The target was the transcriptional regulator MraZ from Planctomycetota.

Target sequence: MTDSFDLFLGEWPRTIDDRFRLSLPPEWVEPLAVDTANCTLAKERPGCLSLWNTKQWQGWLSNGVELLQSKIRSGRLDRRTESVQLVGRLLSTRHYTLPIAGRGRIAIPDAFREFLGVEPGGDVLIVGAAVCVEIWRPASWSQHIGDQMPGFRQLFDQLTE

Starting binder: SYEEIWIEFMSVMKKLMTKKAILEILYKETDDKKEKKKIQKQIDEAQDEMLEVMEKMIEELEQ

Every structure and every effect on binding described here was computed, and none was measured in an experiment.

The first candidate, I58K/E62D, was predicted to bind more weakly than the starting design. In the binder's second helix, Ile58 had rested against the target's Leu67, Lys71 and Val87, and lysine kept only Val87. Shortening Glu62 to aspartate also ended its contact with the target's Leu77. Both mutations probably left a largely hydrophobic surface less well covered, though their costs could not be separated.

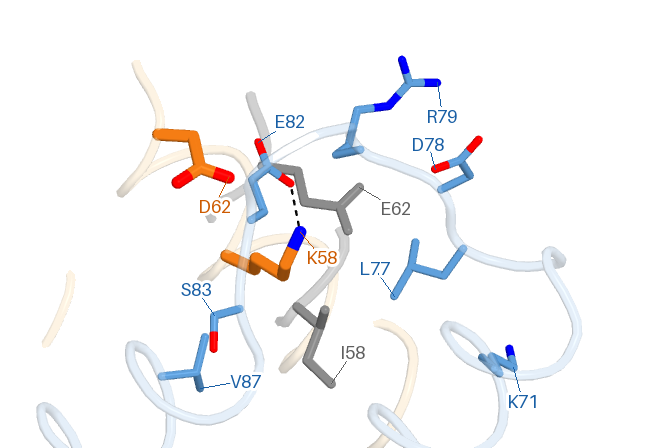
I58K/E62D near the target's Lys71, Leu77 and Val87, with old side chains in gray, new ones in orange and target residues in blue. Each close-up shows one of several predicted models, with close polar atoms joined by dashes; a bond that most other predictions lack is treated as absent in the text.

The E3R/E59P variant lost predicted affinity. The binder's Glu3 and Glu59 had only grazed the target's Phe115 and Lys71, respectively, and neither replacement held a steady contact. Along the second helix, however, Leu51, Met54 and Ile58 lost their packing on the target's Asn63, Trp60 and Leu67. Proline lacks the backbone NH that a helix needs, so it may have disturbed that whole face. The starting design remained the incumbent.

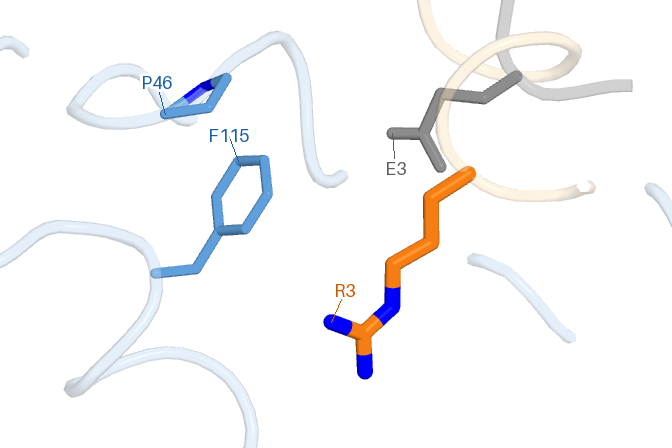
E3R with the target's Pro46 and Phe115.

For W6A/M10V, the prediction was a decline from the incumbent. In the binder's first helix, Trp6 had hydrogen-bonded to the backbone of the target's Lys43 and packed against Trp57, Leu90 and Arg94. Alanine kept only the Arg94 contact. Met10 had reached the target's Glu44, Trp52 and Trp57, whereas valine made only glancing contacts. Shrinking two residues a helical turn apart probably left this aromatic region underfilled.

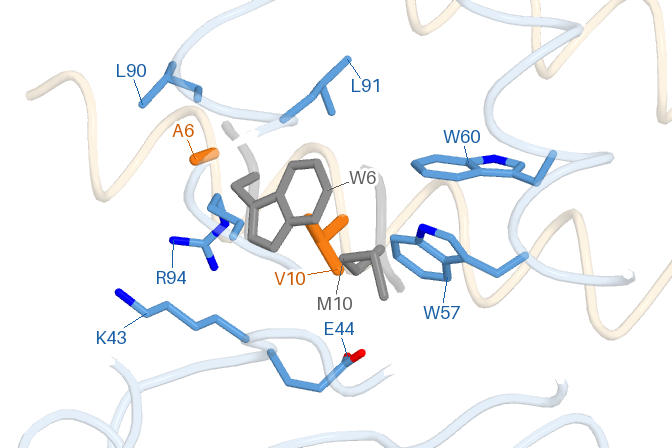
W6A/M10V among the target's Lys43, Trp57, Leu90 and Arg94.

With I7S/M10G, computed affinity decreased relative to the incumbent. Serine barely reached the target's Arg45, against which Ile7 had packed, and glycine gave up all of Met10's contacts. The binder's Trp6 traded the target's Leu90 for Leu91, while Met17 lost the target's Trp60. Lost side-chain surface was a likely cause, and glycine may also have made the first helix less stable.

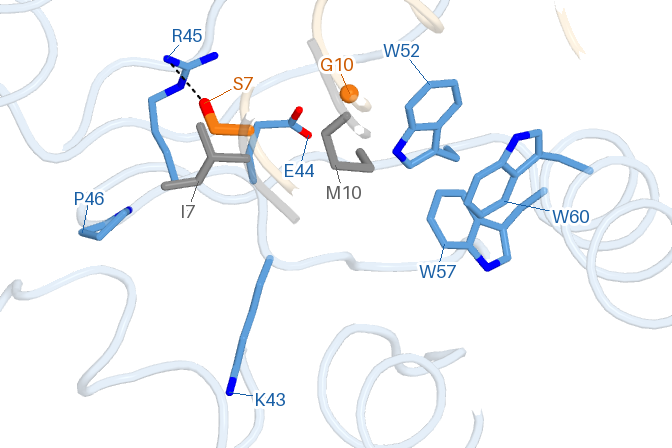
I7S/M10G beside the target's Glu44, Arg45, Trp52 and Trp57.

By the model's reckoning, E55Q/E59Q was about as good a binder as the incumbent. Gln55 still lay against the target's Leu67 but lost the salt bridge that Glu55 had made to Lys71. Position 59 only brushed that lysine before and after. The salt bridge therefore seemed to be worth little, as is common when water competes for both charges. Neither mutation was retained.

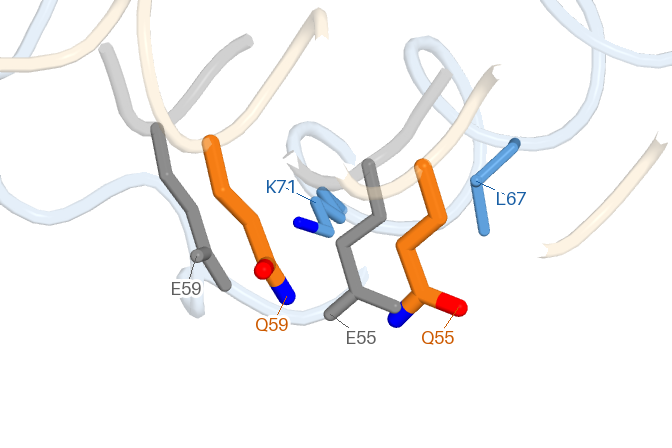
E55Q/E59Q with the target's Leu67 and Lys71.

The M13S/E62L variant gained predicted affinity and became the incumbent. Near the binder's C-terminus, Glu62 had packed only on the target's Leu77. Leucine extended that packing to Ser83, Val84 and Val87, and its backbone hydrogen-bonded to Arg80 and Ser83. A nonpolar side chain plausibly suited this leucine- and valine-rich patch better than a carboxylate. In the first helix, Ser13 settled against the target's Trp60, where Met13 had made no steady contact, so either mutation could have contributed.

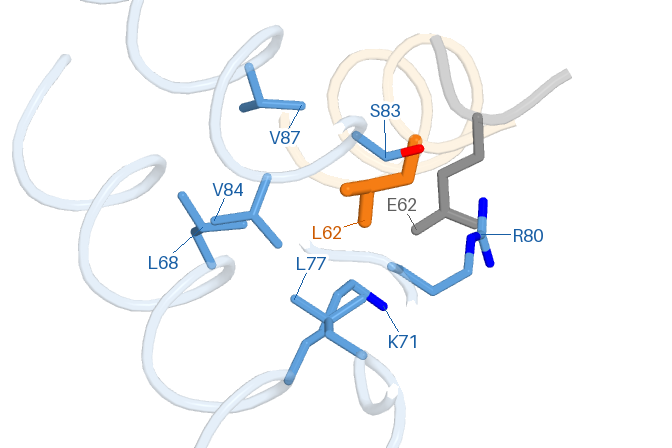
E62L among the target's Leu77, Arg80, Ser83, Val84 and Val87.

S13R/L62E brought a predicted decline from the new incumbent. Restoring glutamate cut position 62 back to the target's Leu77 alone and removed the backbone hydrogen bonds. Arg13 reached further than serine, touching the target's Trp52 and Trp57 as well as Trp60, but the binder's Trp6 lost Trp57 and its Met17 lost Trp60. Arginine may have crowded its neighbors, and its extra contacts did not rescue the pair.

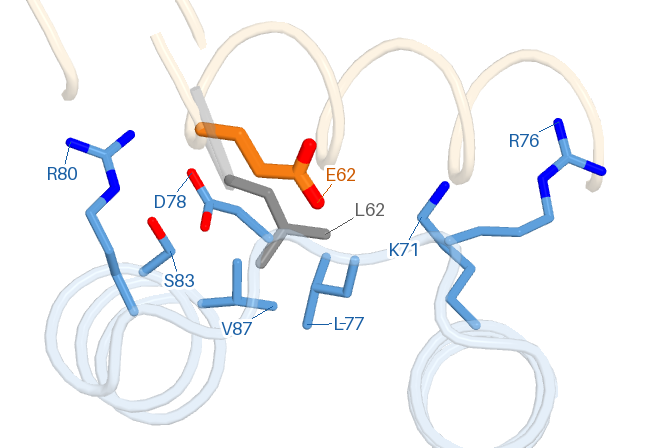
L62E near the target's Leu77, Arg80, Ser83 and Val87.

With W6Y/M57P, modelled affinity fell far below the incumbent's. Tyrosine kept the packing on the target's Leu90 and Arg94 but lost Trp57 and the hydrogen bond to the Lys43 backbone, suggesting that it could not reproduce the indole's fit. The binder's Met57 had barely touched the target's Leu91, so little direct contact was lost there. Proline may instead have distorted the second helix, since Met54 and Ile58 lost the target's Leu67 and Gly64. The large drop could not be assigned to either mutation alone.

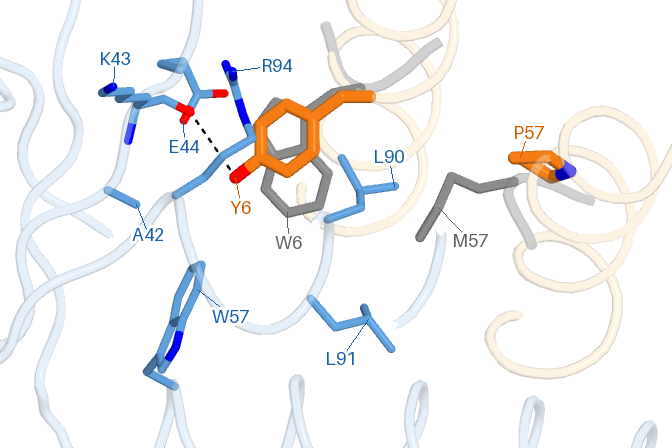
W6Y/M57P with the target's Lys43, Trp57, Leu90, Leu91 and Arg94.

In the model, A21L/L51T bound about as well as the incumbent. Leucine turned Ala21's light touch on the target's Leu7 and Val131 into real packing. On the second helix, threonine gave up Leu51's contact with the target's Asn63, which the binder's Met54 also lost. A gain on one helix may have offset a loss on the other, or both may have mattered little. The incumbent stayed.

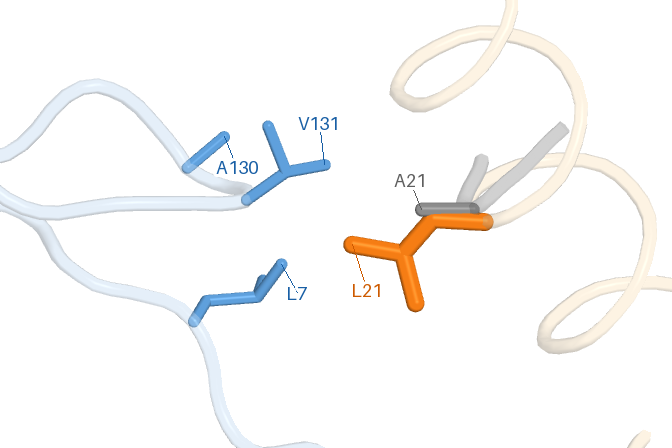
A21L beside the target's Leu7, Ala130 and Val131.

The I7K/K20H variant was expected to lose affinity. The contacts did not explain this: Lys7 still packed on the target's Arg45, and the binder's His20, Ala21 and Glu24 all gained contact with the target's Phe5. One possibility was that a positive charge beside an arginine was a poor substitute for isoleucine's nonpolar surface.

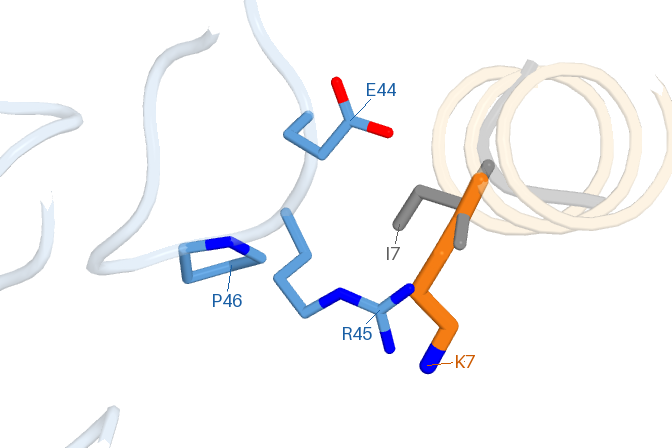
I7K next to the target's Glu44, Arg45 and Pro46.

For E59L/L61M, the prediction showed no real departure from the incumbent, which was kept. Glu59 had by then formed a salt bridge with the target's Lys71, and leucine made no steady contact in its place. Met61 only skimmed the target's Val87 and Leu90, where the binder's Leu61 had packed. New contacts from the binder's Met57 and Ile58 to the target's Leu91 and Leu68 may have compensated. Once again, a salt bridge to Lys71 appeared dispensable.

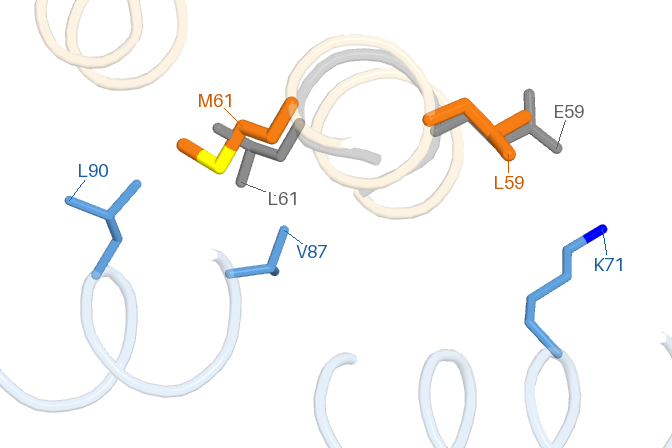
E59L/L61M with the target's Lys71, Val87 and Leu90.

With M54L/L62E, computed affinity decreased relative to the incumbent. The binder's Met54 had lain along the target's Trp60, Asn63, Gly64 and Leu67, but the shorter, branched leucine kept only Gly64. Glu62 merely grazed the target's Ser83, giving up Leu62's packing and backbone hydrogen bonds. Both reversions to glutamate had thus accompanied a decline, which supported a preference for leucine there, although neither was tested alone.

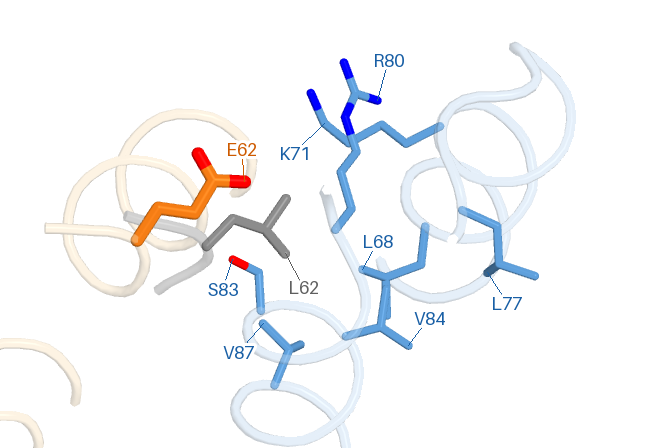
L62E against the target's Leu77, Arg80, Ser83, Val84 and Val87.

M54W/E59D was, by the model's reckoning, a stronger binder than the incumbent and replaced it. Trp54 packed against the target's Trp60, Leu61, Asn63, Gly64 and Leu91, and hydrogen-bonded to the Trp60 backbone. Glycine leaves room on a helix surface, and a broad indole could plausibly fill it while supplying a hydrogen-bond donor. The binder's Trp6 also gained the target's Trp60, and its Gln47 hydrogen-bonded to the target's Asn63. Asp59 preserved the salt bridge to the target's Lys71, which made tryptophan the likelier source of the gain, though it was not isolated.

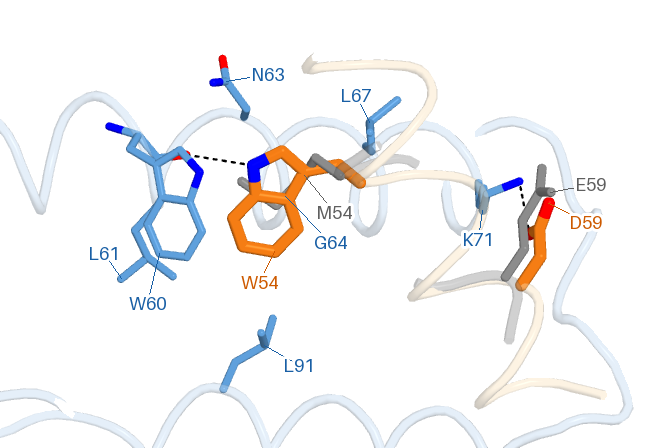
M54W/E59D with the target's Trp60, Leu61, Asn63, Gly64, Lys71 and Leu91.

The V53A/M57F variant roughly matched the incumbent's predicted affinity and was not carried forward. Binder position 53 made no steady contact with either side chain. Phe57 packed on the target's Leu90 and Leu91, which Met57 had barely reached, but the binder's Trp6 lost Leu90 and its Leu62 lost the target's Val84. The added ring seemed to redistribute packing without improving it.

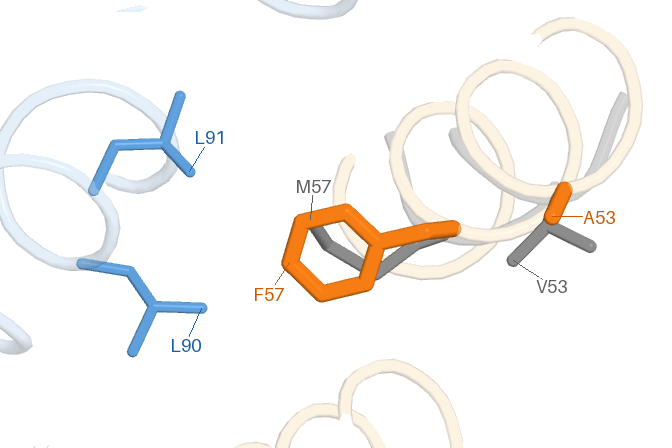
V53A/M57F with the target's Leu90 and Leu91.

Y2I/M57F likewise gave no appreciable change in the prediction, and the incumbent stood. Near the binder's N-terminus, isoleucine kept Tyr2's contact with the target's Leu90 but lost Leu86. Phe57 again packed on Leu90, while the binder's Trp6 lost the target's Trp60. With two different partner mutations, phenylalanine at position 57 had offered no net advantage.

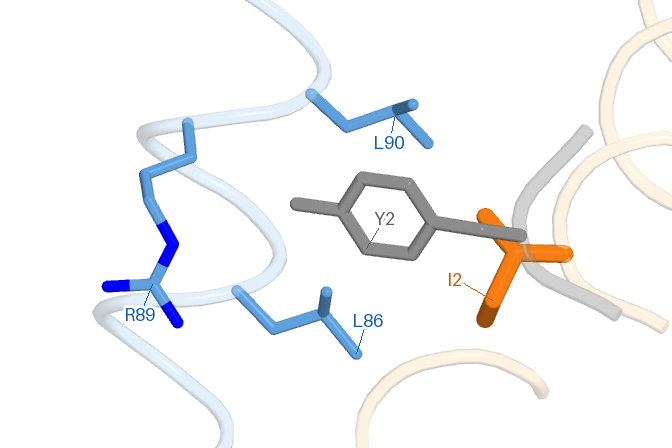
Y2I beside the target's Leu86, Arg89 and Leu90.

With E3H/M10A, predicted affinity decreased relative to the incumbent. The binder's Glu3 had come to form a salt bridge with the target's Arg94, which histidine barely touched. Alanine lost Met10's packing on the target's Trp57 and Trp60. Valine, glycine and alanine at position 10 had each appeared in a poorer candidate, suggesting a need for a long side chain, although each came with a second mutation.

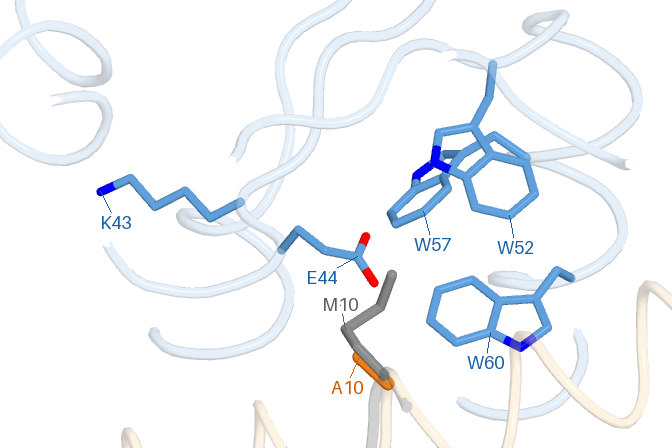
M10A near the target's Trp52, Trp57 and Trp60.

The best design overall carried M13S/M54W/E59D/E62L. It was predicted to bind far better than the starting design, and its interface was modelled with confidence.

Final binder: SYEEIWIEFMSVSKKLMTKKAILEILYKETDDKKEKKKIQKQIDEAQDEMLEVWEKMIDELLQ

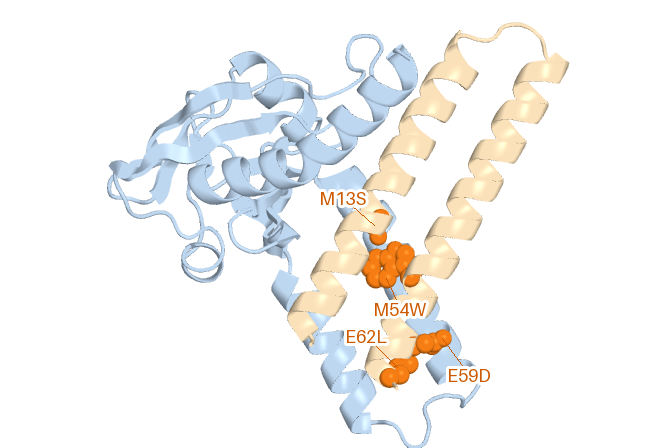
The whole final complex, with the target in pale blue, the binder in pale orange and the side chains that differ from the start as orange spheres.

Taken together, the predictions favored two intact helices presenting large nonpolar side chains to the target. On the binder's first helix, they favored tryptophan at position 6, packing on the target's Trp60, Leu90 and Arg94 and bonding to the Lys43 backbone. They also favored isoleucine at 7 against the target's Arg45, methionine at 10 against Trp57 and Trp60, and a small serine at 13 beside Trp60. The binder's Lys14, salt-bridged to the target's Glu44 and Glu134, and its Met17, on Trp52 and Trp60, contributed contacts but were never varied.

On the second helix, the predictions favored tryptophan at 54 over the target's Trp60 and Gly64, isoleucine at 58 against Gly64 and Lys71, and leucine at 62 in the patch formed by Leu77, Val84 and Val87. Binder positions 2, 21, 51, 53, 55 and 61 looked more tolerant, and salt bridges to the target's Lys71 looked optional. The predictions argued against proline at binder positions 57 or 59, smaller residues at 6 or 10, lysine at 7 or 58, and an acid at 62. Because all mutations came in pairs, each of these preferences remained an inference.